# Fitting a nanobody to the surface of RPR2

The surface this nanobody covers on RNase P subunit RPR2, from Halobacteria, consists of β-strands beside a loop and a helical stretch. CDR3 lies along the strands, while CDR1 and CDR2 reach the helical side.

Target sequence, possibly a single domain: MVRHDTATCPDCDSLLWFGTKSEGNGWAVYYECTACGFERRAGRIAMADVDDRDAVWERAEGMGEQF

Starting nanobody: EVQLVESGGGLVQPGGSLRLSCAASGRTSFLLLMAWFRQAPGQEREFVAGILLPSGSTLYADSVRGRFTNSRDNSKNTLYLQMNSLRAEDTAVYYCAAALDYIPSKYFRPEKYDYWGQGTLVTVSS

The predicted pose of the binder on its target:
């Protein structure tokens, strides 16, 4: 599992933080740099694939490996 | 549907303490963020303190850092705000809020919260 504190912003090398936004029957996951405004869609989590907030969080955090 | 019920407000002298509670019920399993906001007369609602439910990480407005502590009970369905060293400028209606989403750059914005309590009045007066 990749922790979000290993994902760094390509523009300023600060840590990226993930967020979620409701999208249909699930969530879009975004990684953003609060220092410089960088933001990239990392993926989507379907509600049917997760049981609770902990599963949502774990999936979203894992998407940080792509940065 | 989620219901939030605040309690614990009242009248207190400067330098005093209060503990606010927010009980959450209903479909709470996907809530990601719970927070306290406050609104003084003639002012906009402002973020006070929040907690990310999966990690337990806490967030504070600069004006309350070091004086207020967010916490939750073992069930994670009740949010507490311990307010110490209260000042007259802390006088406001305090609202509990909850969100299904978390946006790191916008968590302090009231429009990002899906559910709201009725508010509890805190008055700090000598």
């Amino acid at each position: 599992m990749v922790r979000h504190d290993t994902a760094t912003c390509p523009d300023c090398d600060s840590l990226l933080w993930f967020g979620t936004k409701s999208e249909g029957n699930g969530w879009a996951v975004y990684y953003e740099c609060t220092a410089c405004g960088f933001e990239r869609r990392a993926g989507r989590i379907a509600m049917a694939d997760v049981d609770d907030r902990d599963a949502v969080w774990e999936r979203a955090e894992g998407m940080g490996e792509q940065f | 549907e989620v219901q939030l019920v605040e309690s614990g407000g009242g009248l207190v002298q400067p330098g005093g303490s209060l503990r606010l509670s927010c009980a959450a019920s209903g479909r709470t399993s996907f809530l990601l963020l719970m927070a306290w906001f406050r609104q003084a007369p003639g002012q906009e609602r402002e973020f006070v303190a929040g907690i990310l439910l999966p990690s337990g990480s806490t967030l504070y407005a600069d004006s309350v850092r070091g004086r207020f502590t967010n916490s939750r009970d073992n069930s994670k369905n009740t949010l507490y705000l311990q307010m110490n060293s209260l000042r007259a400028e802390d006088t406001a209606v305090y609202y509990c809020a909850a969100a299904l989403d978390y946006i790191p750059s916008k968590y302090f914005r009231p429009e990002k919260y899906d559910y709201w309590g009725q508010g509890t009045l805190v008055t700090v007066s000598s």

All structures and binding effects here are computed predictions, not measurements. Numbering is sequential along each chain rather than by an antibody scheme. Each round makes substitutions in the incumbent, the best binder so far, and is compared with it.

## CDR1 and CDR3 contacts

Round 1 makes p.Leu32Ile + p.Tyr102Arg. Leu32 rests against target Thr20 and Arg53, while Tyr102 hydrogen-bonds to target Thr20 through its backbone and touches target Trp57. The pair is predicted to diminish binding sharply. No reliable pose emerges, and the two effects cannot be separated.

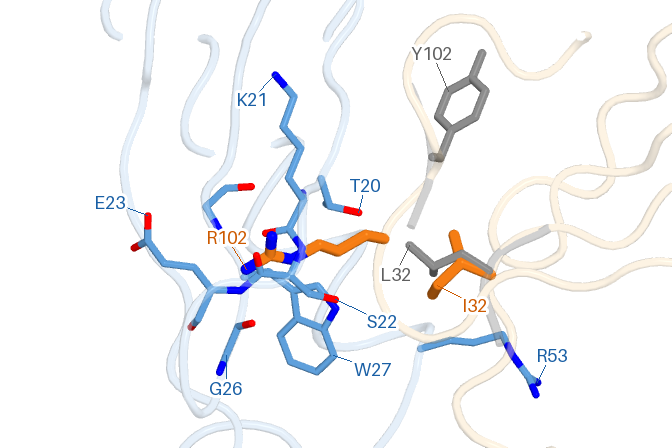
Substitutions p.Leu32Ile + p.Tyr102Arg overlaid on the earlier pose near target Thr20 and Arg53, with old side chains gray, new ones orange and target residues blue. Here and below, any dashes link polar atoms that lie close in one sampled model; the text follows the consensus of the predictions, so the two can differ.

Round 2 tries p.Phe30Asp + p.Ile103Thr. Phe30 nestles among target Trp27, Met47, Val50, Asp51, Asp52 and Val56, and Ile103 touches target Lys21. Predicted binding diminishes. The pose is uncertain, but a carboxylate probably suits this hydrophobic, acid-edged pocket poorly.

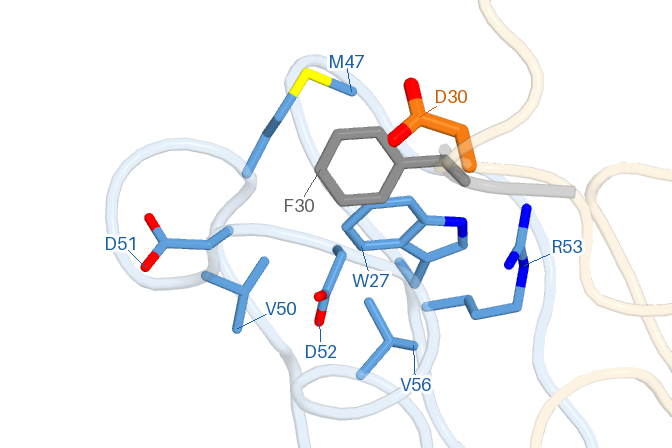
Substitution p.Phe30Asp overlaid on the earlier pose among target Trp27, Met47 and Val56.

In round 3, p.Ile103Glu alone replaces the hydrophobic side chain against target Lys21. This is predicted to boost binding, and the variant becomes the incumbent. Glu103 keeps the contact and adds a salt bridge to the lysine, which likely outweighs the loss of contacts from binder Pro104 and the Ser105 backbone.

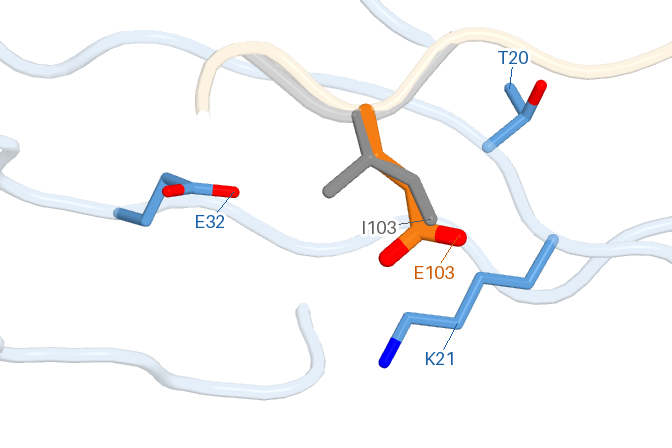
Substitution p.Ile103Glu beside target Thr20, Lys21 and Glu32.

## CDR3 on the strands, with neighboring loops

Round 4 brings p.Ser57Ala + p.Ser105Asn. Ser57 grazes target Met1 and Val2, and Ser105 hydrogen-bonds to target Glu32. Together they are predicted to diminish binding. Ala57 has no lasting contact and Asn105 only brushes the glutamate, so the missing hydrogen bond is a plausible cause.

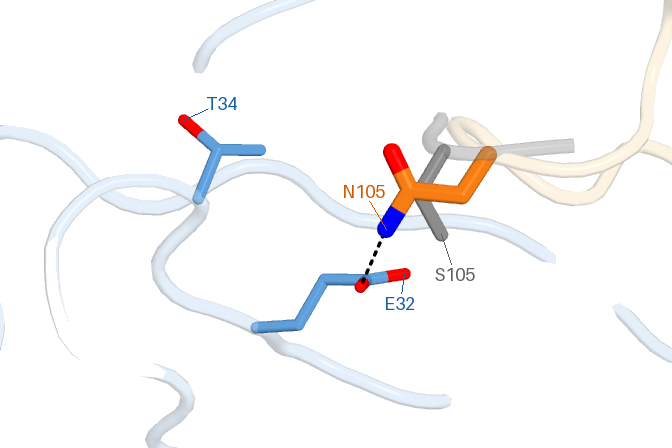
Substitution p.Ser105Asn near target Glu32 and Thr34.

Round 5 isolates p.Tyr102Arg, at the residue linking target Thr20 and Trp57. A steep drop in binding is predicted. No dependable pose remains. Arginine could make the same backbone bonds, so the aromatic ring probably matters, and this substitution could account for round 1.

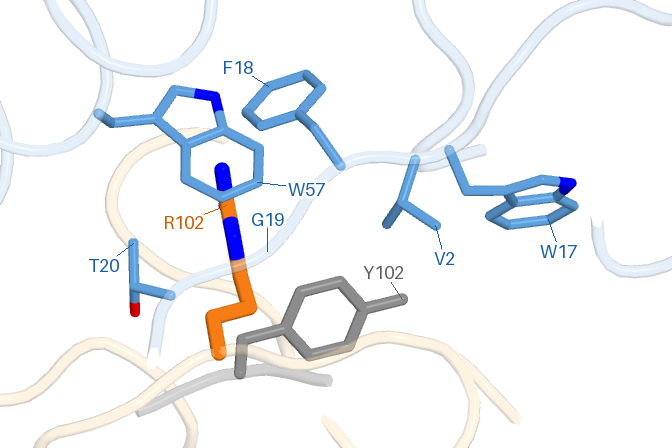
Substitution p.Tyr102Arg overlaid on the earlier pose near target Thr20 and Trp57.

Round 6, p.Phe30Leu + p.Glu103Asp, alters both the ring in the target's Trp27 pocket and the salt bridge to target Lys21. The combination is predicted to diminish binding greatly. The pose is unresolved, though leucine may underfill the pocket and aspartate may fall short of the lysine.

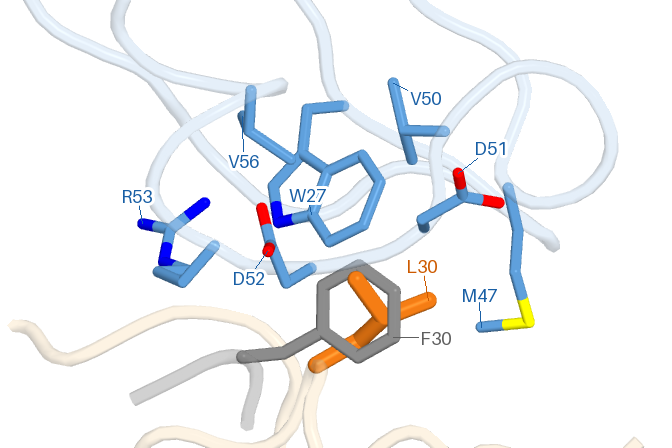
Substitution p.Phe30Leu among target Trp27, Val50 and Val56.

For round 7, the substitutions are p.Asp101Ser + p.Ser105Tyr. Asp101 lies along target Thr20, Lys21 and Ser22, hydrogen-bonding to the last, and Ser105 bonds to target Glu32. Binding diminishes in the prediction. Ser101 retains only target Lys21 and the Ser22 backbone, while Tyr105 meets target Met1 and Thr34 instead of Glu32. Binder Arg72 also nears target Arg53, so lost hydrogen bonds and charge repulsion may both contribute.

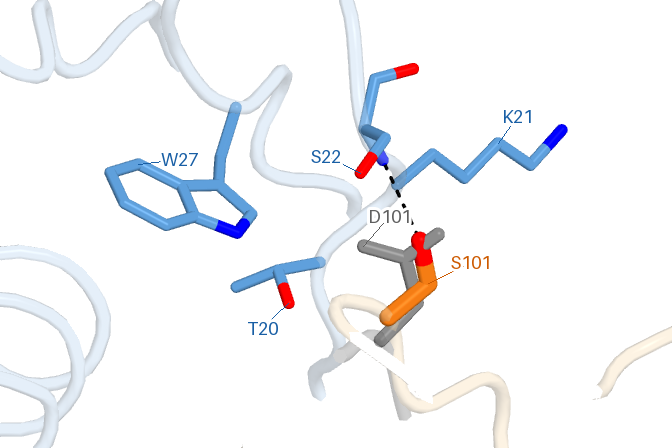
Substitution p.Asp101Ser beside target Thr20, Lys21 and Ser22.

Round 8 applies p.Leu52Trp + p.Glu103Asn, where Leu52 contacts target Val2 and Trp57 and Glu103 pairs with target Lys21. Modelled binding diminishes markedly. Without a trustworthy pose, crowding by the indole and loss of the negative charge both remain possible explanations.

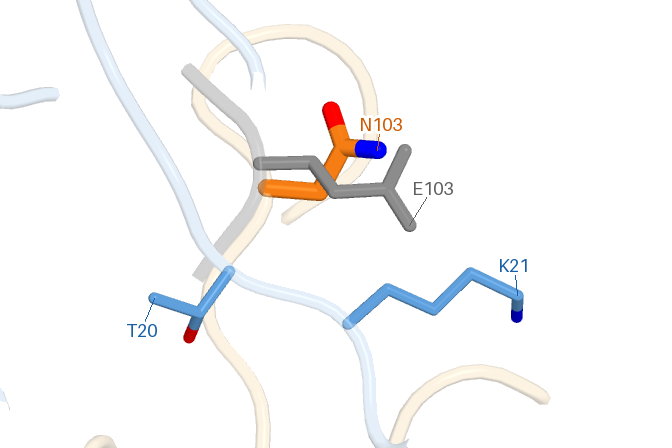
Substitution p.Glu103Asn near target Thr20 and Lys21.

Round 9 combines p.Leu100Ile + p.Asp101Tyr. The Leu100 backbone hydrogen-bonds to target Trp27, and Asp101 runs along target Thr20 to Ser22. These are predicted to boost binding, giving a new incumbent. Ile100 keeps its bond, while Tyr101 retains a hydrogen bond to target Ser22 and extends to target Trp27. The added packing may help, although neither substitution is tested alone. Binder Glu103 loses its salt bridge, so that bridge appears dispensable here.

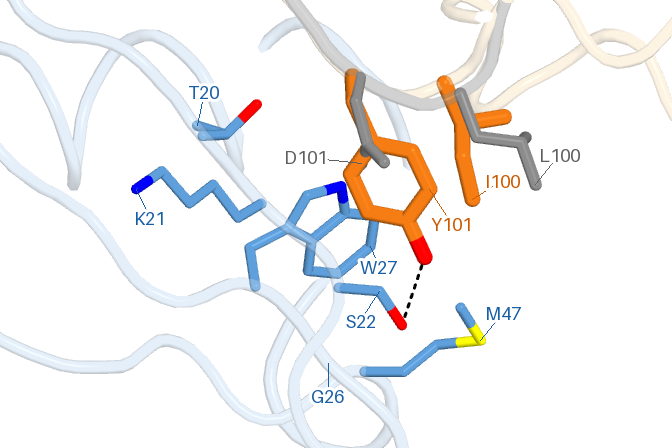
Substitutions p.Leu100Ile + p.Asp101Tyr near target Ser22 and Trp27.

Round 10 introduces p.Ser29Thr + p.Tyr101Asn. Ser29 shares a backbone hydrogen bond with target Arg53, and Tyr101 covers target Thr20 to Ser22 and Trp27. The prediction is a boost in binding, and both substitutions are carried forward. Thr29 keeps its bond and adds contact with target Asp52. Asn101 gives up the tryptophan but hydrogen-bonds to target Thr20, Ser22 and the Lys21 backbone, probably because an amide both donates and accepts. Either substitution could supply the gain.

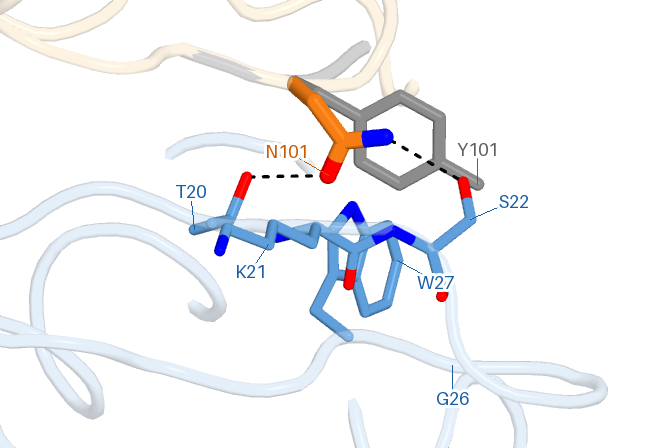
Substitution p.Tyr101Asn along target Thr20, Lys21 and Ser22.

## Around target Arg53 and Trp27

Round 11 tests p.Leu31Ala + p.Ser55Lys. The Leu31 backbone bonds to target Arg53, and Ser55 skims target Trp57. The pair is predicted to diminish binding severely. No convincing pose is found, and the old contacts do not explain why.

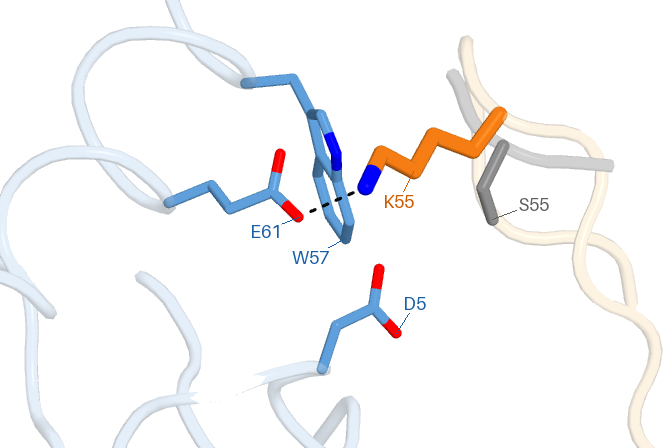
Substitution p.Ser55Lys near target Asp5, Trp57 and Glu61.

In round 12, p.Thr29Ser + p.Ile100Thr changes two residues whose backbones bond to target Arg53 and Trp27 respectively; Thr29 also touches target Asp52. Computed binding diminishes. Both backbone bonds survive, but the Asp52 contact goes, binder Asn101 exchanges some partners, and binder Arg72 approaches target Arg53. Small side-chain changes may thus shift the wider fit.

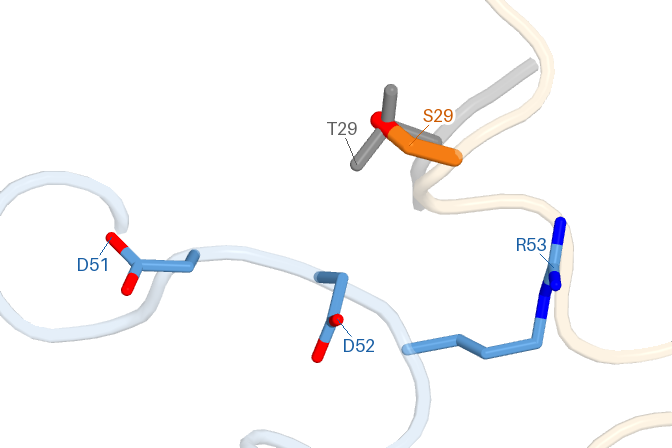
Substitution p.Thr29Ser beside target Asp52 and Arg53.

Round 13 pairs p.Ser55Arg + p.Asn101Met, at the edge of target Trp57 and in the polar network with target Thr20 to Ser22. A large loss of binding is predicted. The pose is undetermined. Methionine cannot replace the amide's hydrogen bonds, but this is also the second setback involving a long cation at binder position 55.

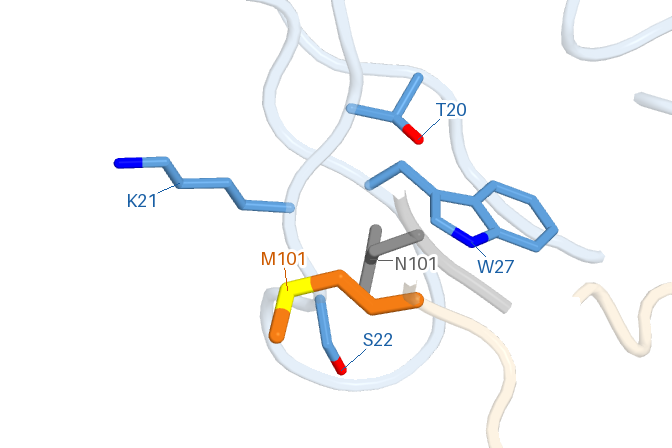
Substitution p.Asn101Met near target Thr20, Lys21 and Ser22.

## CDR2 and CDR1 on the helical side

Round 14 makes only p.Leu53Gln, where the binder's leucine leans on target Arg53. It is predicted to diminish binding strongly. Gln53 holds no stable contact, and binder Thr29 and Asn101 also lose interactions. Leucine's nonpolar surface probably suits the arginine's hydrocarbon stem better.

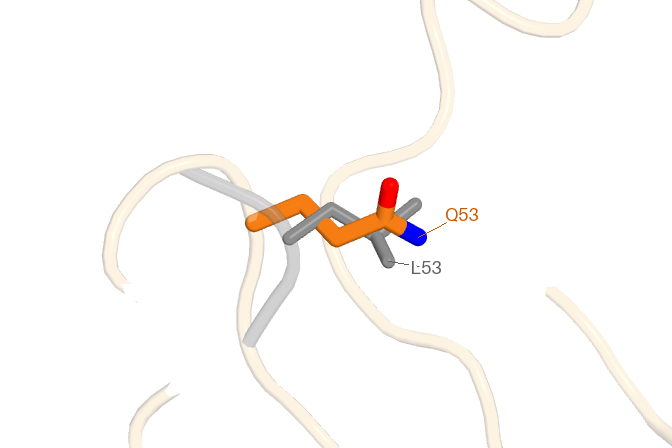
Substitution p.Leu53Gln, with the old binder overlaid on the new pose and no target residue close enough to draw.

Next door, round 15 tries p.Pro54Tyr, replacing a proline that rests on target Arg53 and Trp57. Predicted binding diminishes drastically. No pose is credible, perhaps because tyrosine is too bulky or the loop needs proline's rigidity.

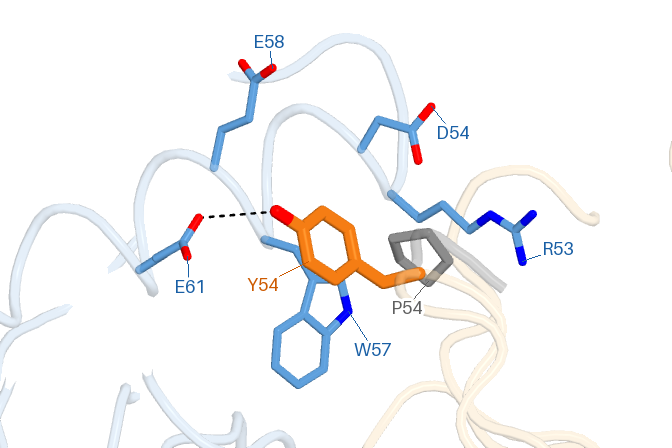
Substitution p.Pro54Tyr near target Arg53, Asp54 and Trp57.

Round 16 is p.Leu53Val + p.Ile100Leu, affecting packing on target Arg53 and the residue whose backbone bonds to target Trp27. These too are predicted to diminish binding greatly. Both interactions persist, but binder Asn101 switches its backbone partner from target Lys21 to Ser22, and binder Arg72 again nears target Arg53. These shifts do not clearly explain so large a loss.

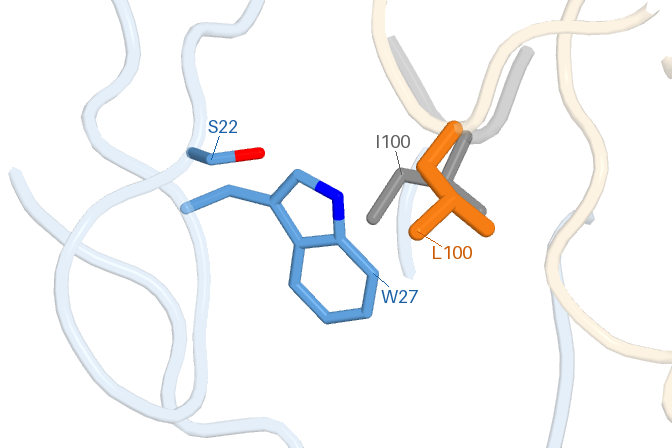
Substitution p.Ile100Leu near target Ser22 and Trp27.

Round 17 places p.Phe30Asn in the pocket where the ring meets target Trp27, Met47, Val50 and Val56. This substitution is predicted to diminish binding substantially. No reliable pose results. As with aspartate and leucine, a smaller, nonaromatic side chain probably leaves the pocket poorly filled.

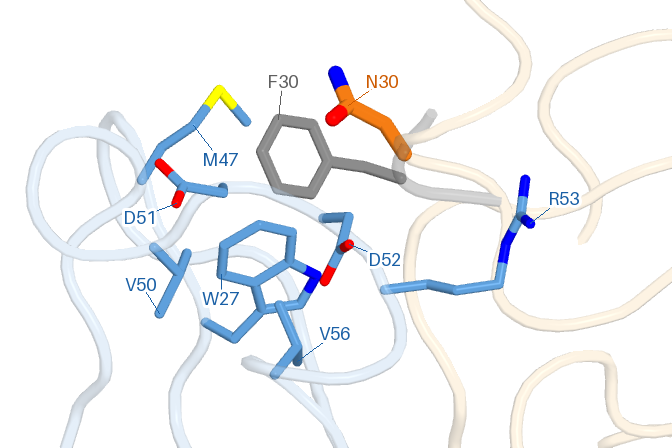
Substitution p.Phe30Asn overlaid on the earlier pose among target Trp27, Met47 and Val56.

## The whole interface

The best design is the round 10 incumbent, carrying p.Ser29Thr + p.Leu100Ile + p.Asp101Asn + p.Ile103Glu. It is predicted to bind far better than the starting nanobody, with moderate confidence in the modelled interface.

Final sequence: EVQLVESGGGLVQPGGSLRLSCAASGRTTFLLLMAWFRQAPGQEREFVAGILLPSGSTLYADSVRGRFTNSRDNSKNTLYLQMNSLRAEDTAVYYCAAAINYEPSKYFRPEKYDYWGQGTLVTVSS

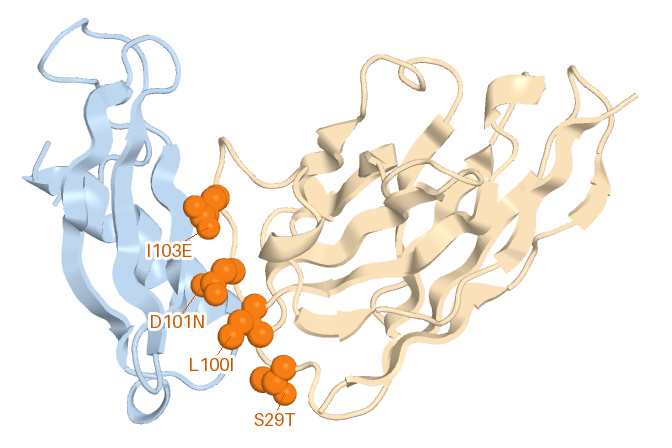
The final complex, with the target pale blue, the binder pale orange and side chains that differ from the start as orange spheres.

On the helical side, the predictions favor keeping binder Phe30 in the target's hydrophobic pocket, Leu53 on target Arg53, and compact Pro54 against target Arg53 and Trp57. Aromatic Tyr102 links that tryptophan to the strands. Single substitutions support these choices at positions 30, 53, 54 and 102.

Along the strands, they favor binder Glu103 beside target Lys21, even though the final model lacks the salt bridge. With evidence only from paired substitutions, they also favor hydrogen-bonding Asn101 along target Thr20 to Ser22, small Ser105 at target Glu32, and β-branched Thr29 and Ile100.

The predictions argue against smaller or polar replacements for binder Phe30, a polar residue at 53, bulk at 54 and arginine at 102. More tentatively, they discourage long cations at 55 and shifts that bring binder Arg72 toward target Arg53.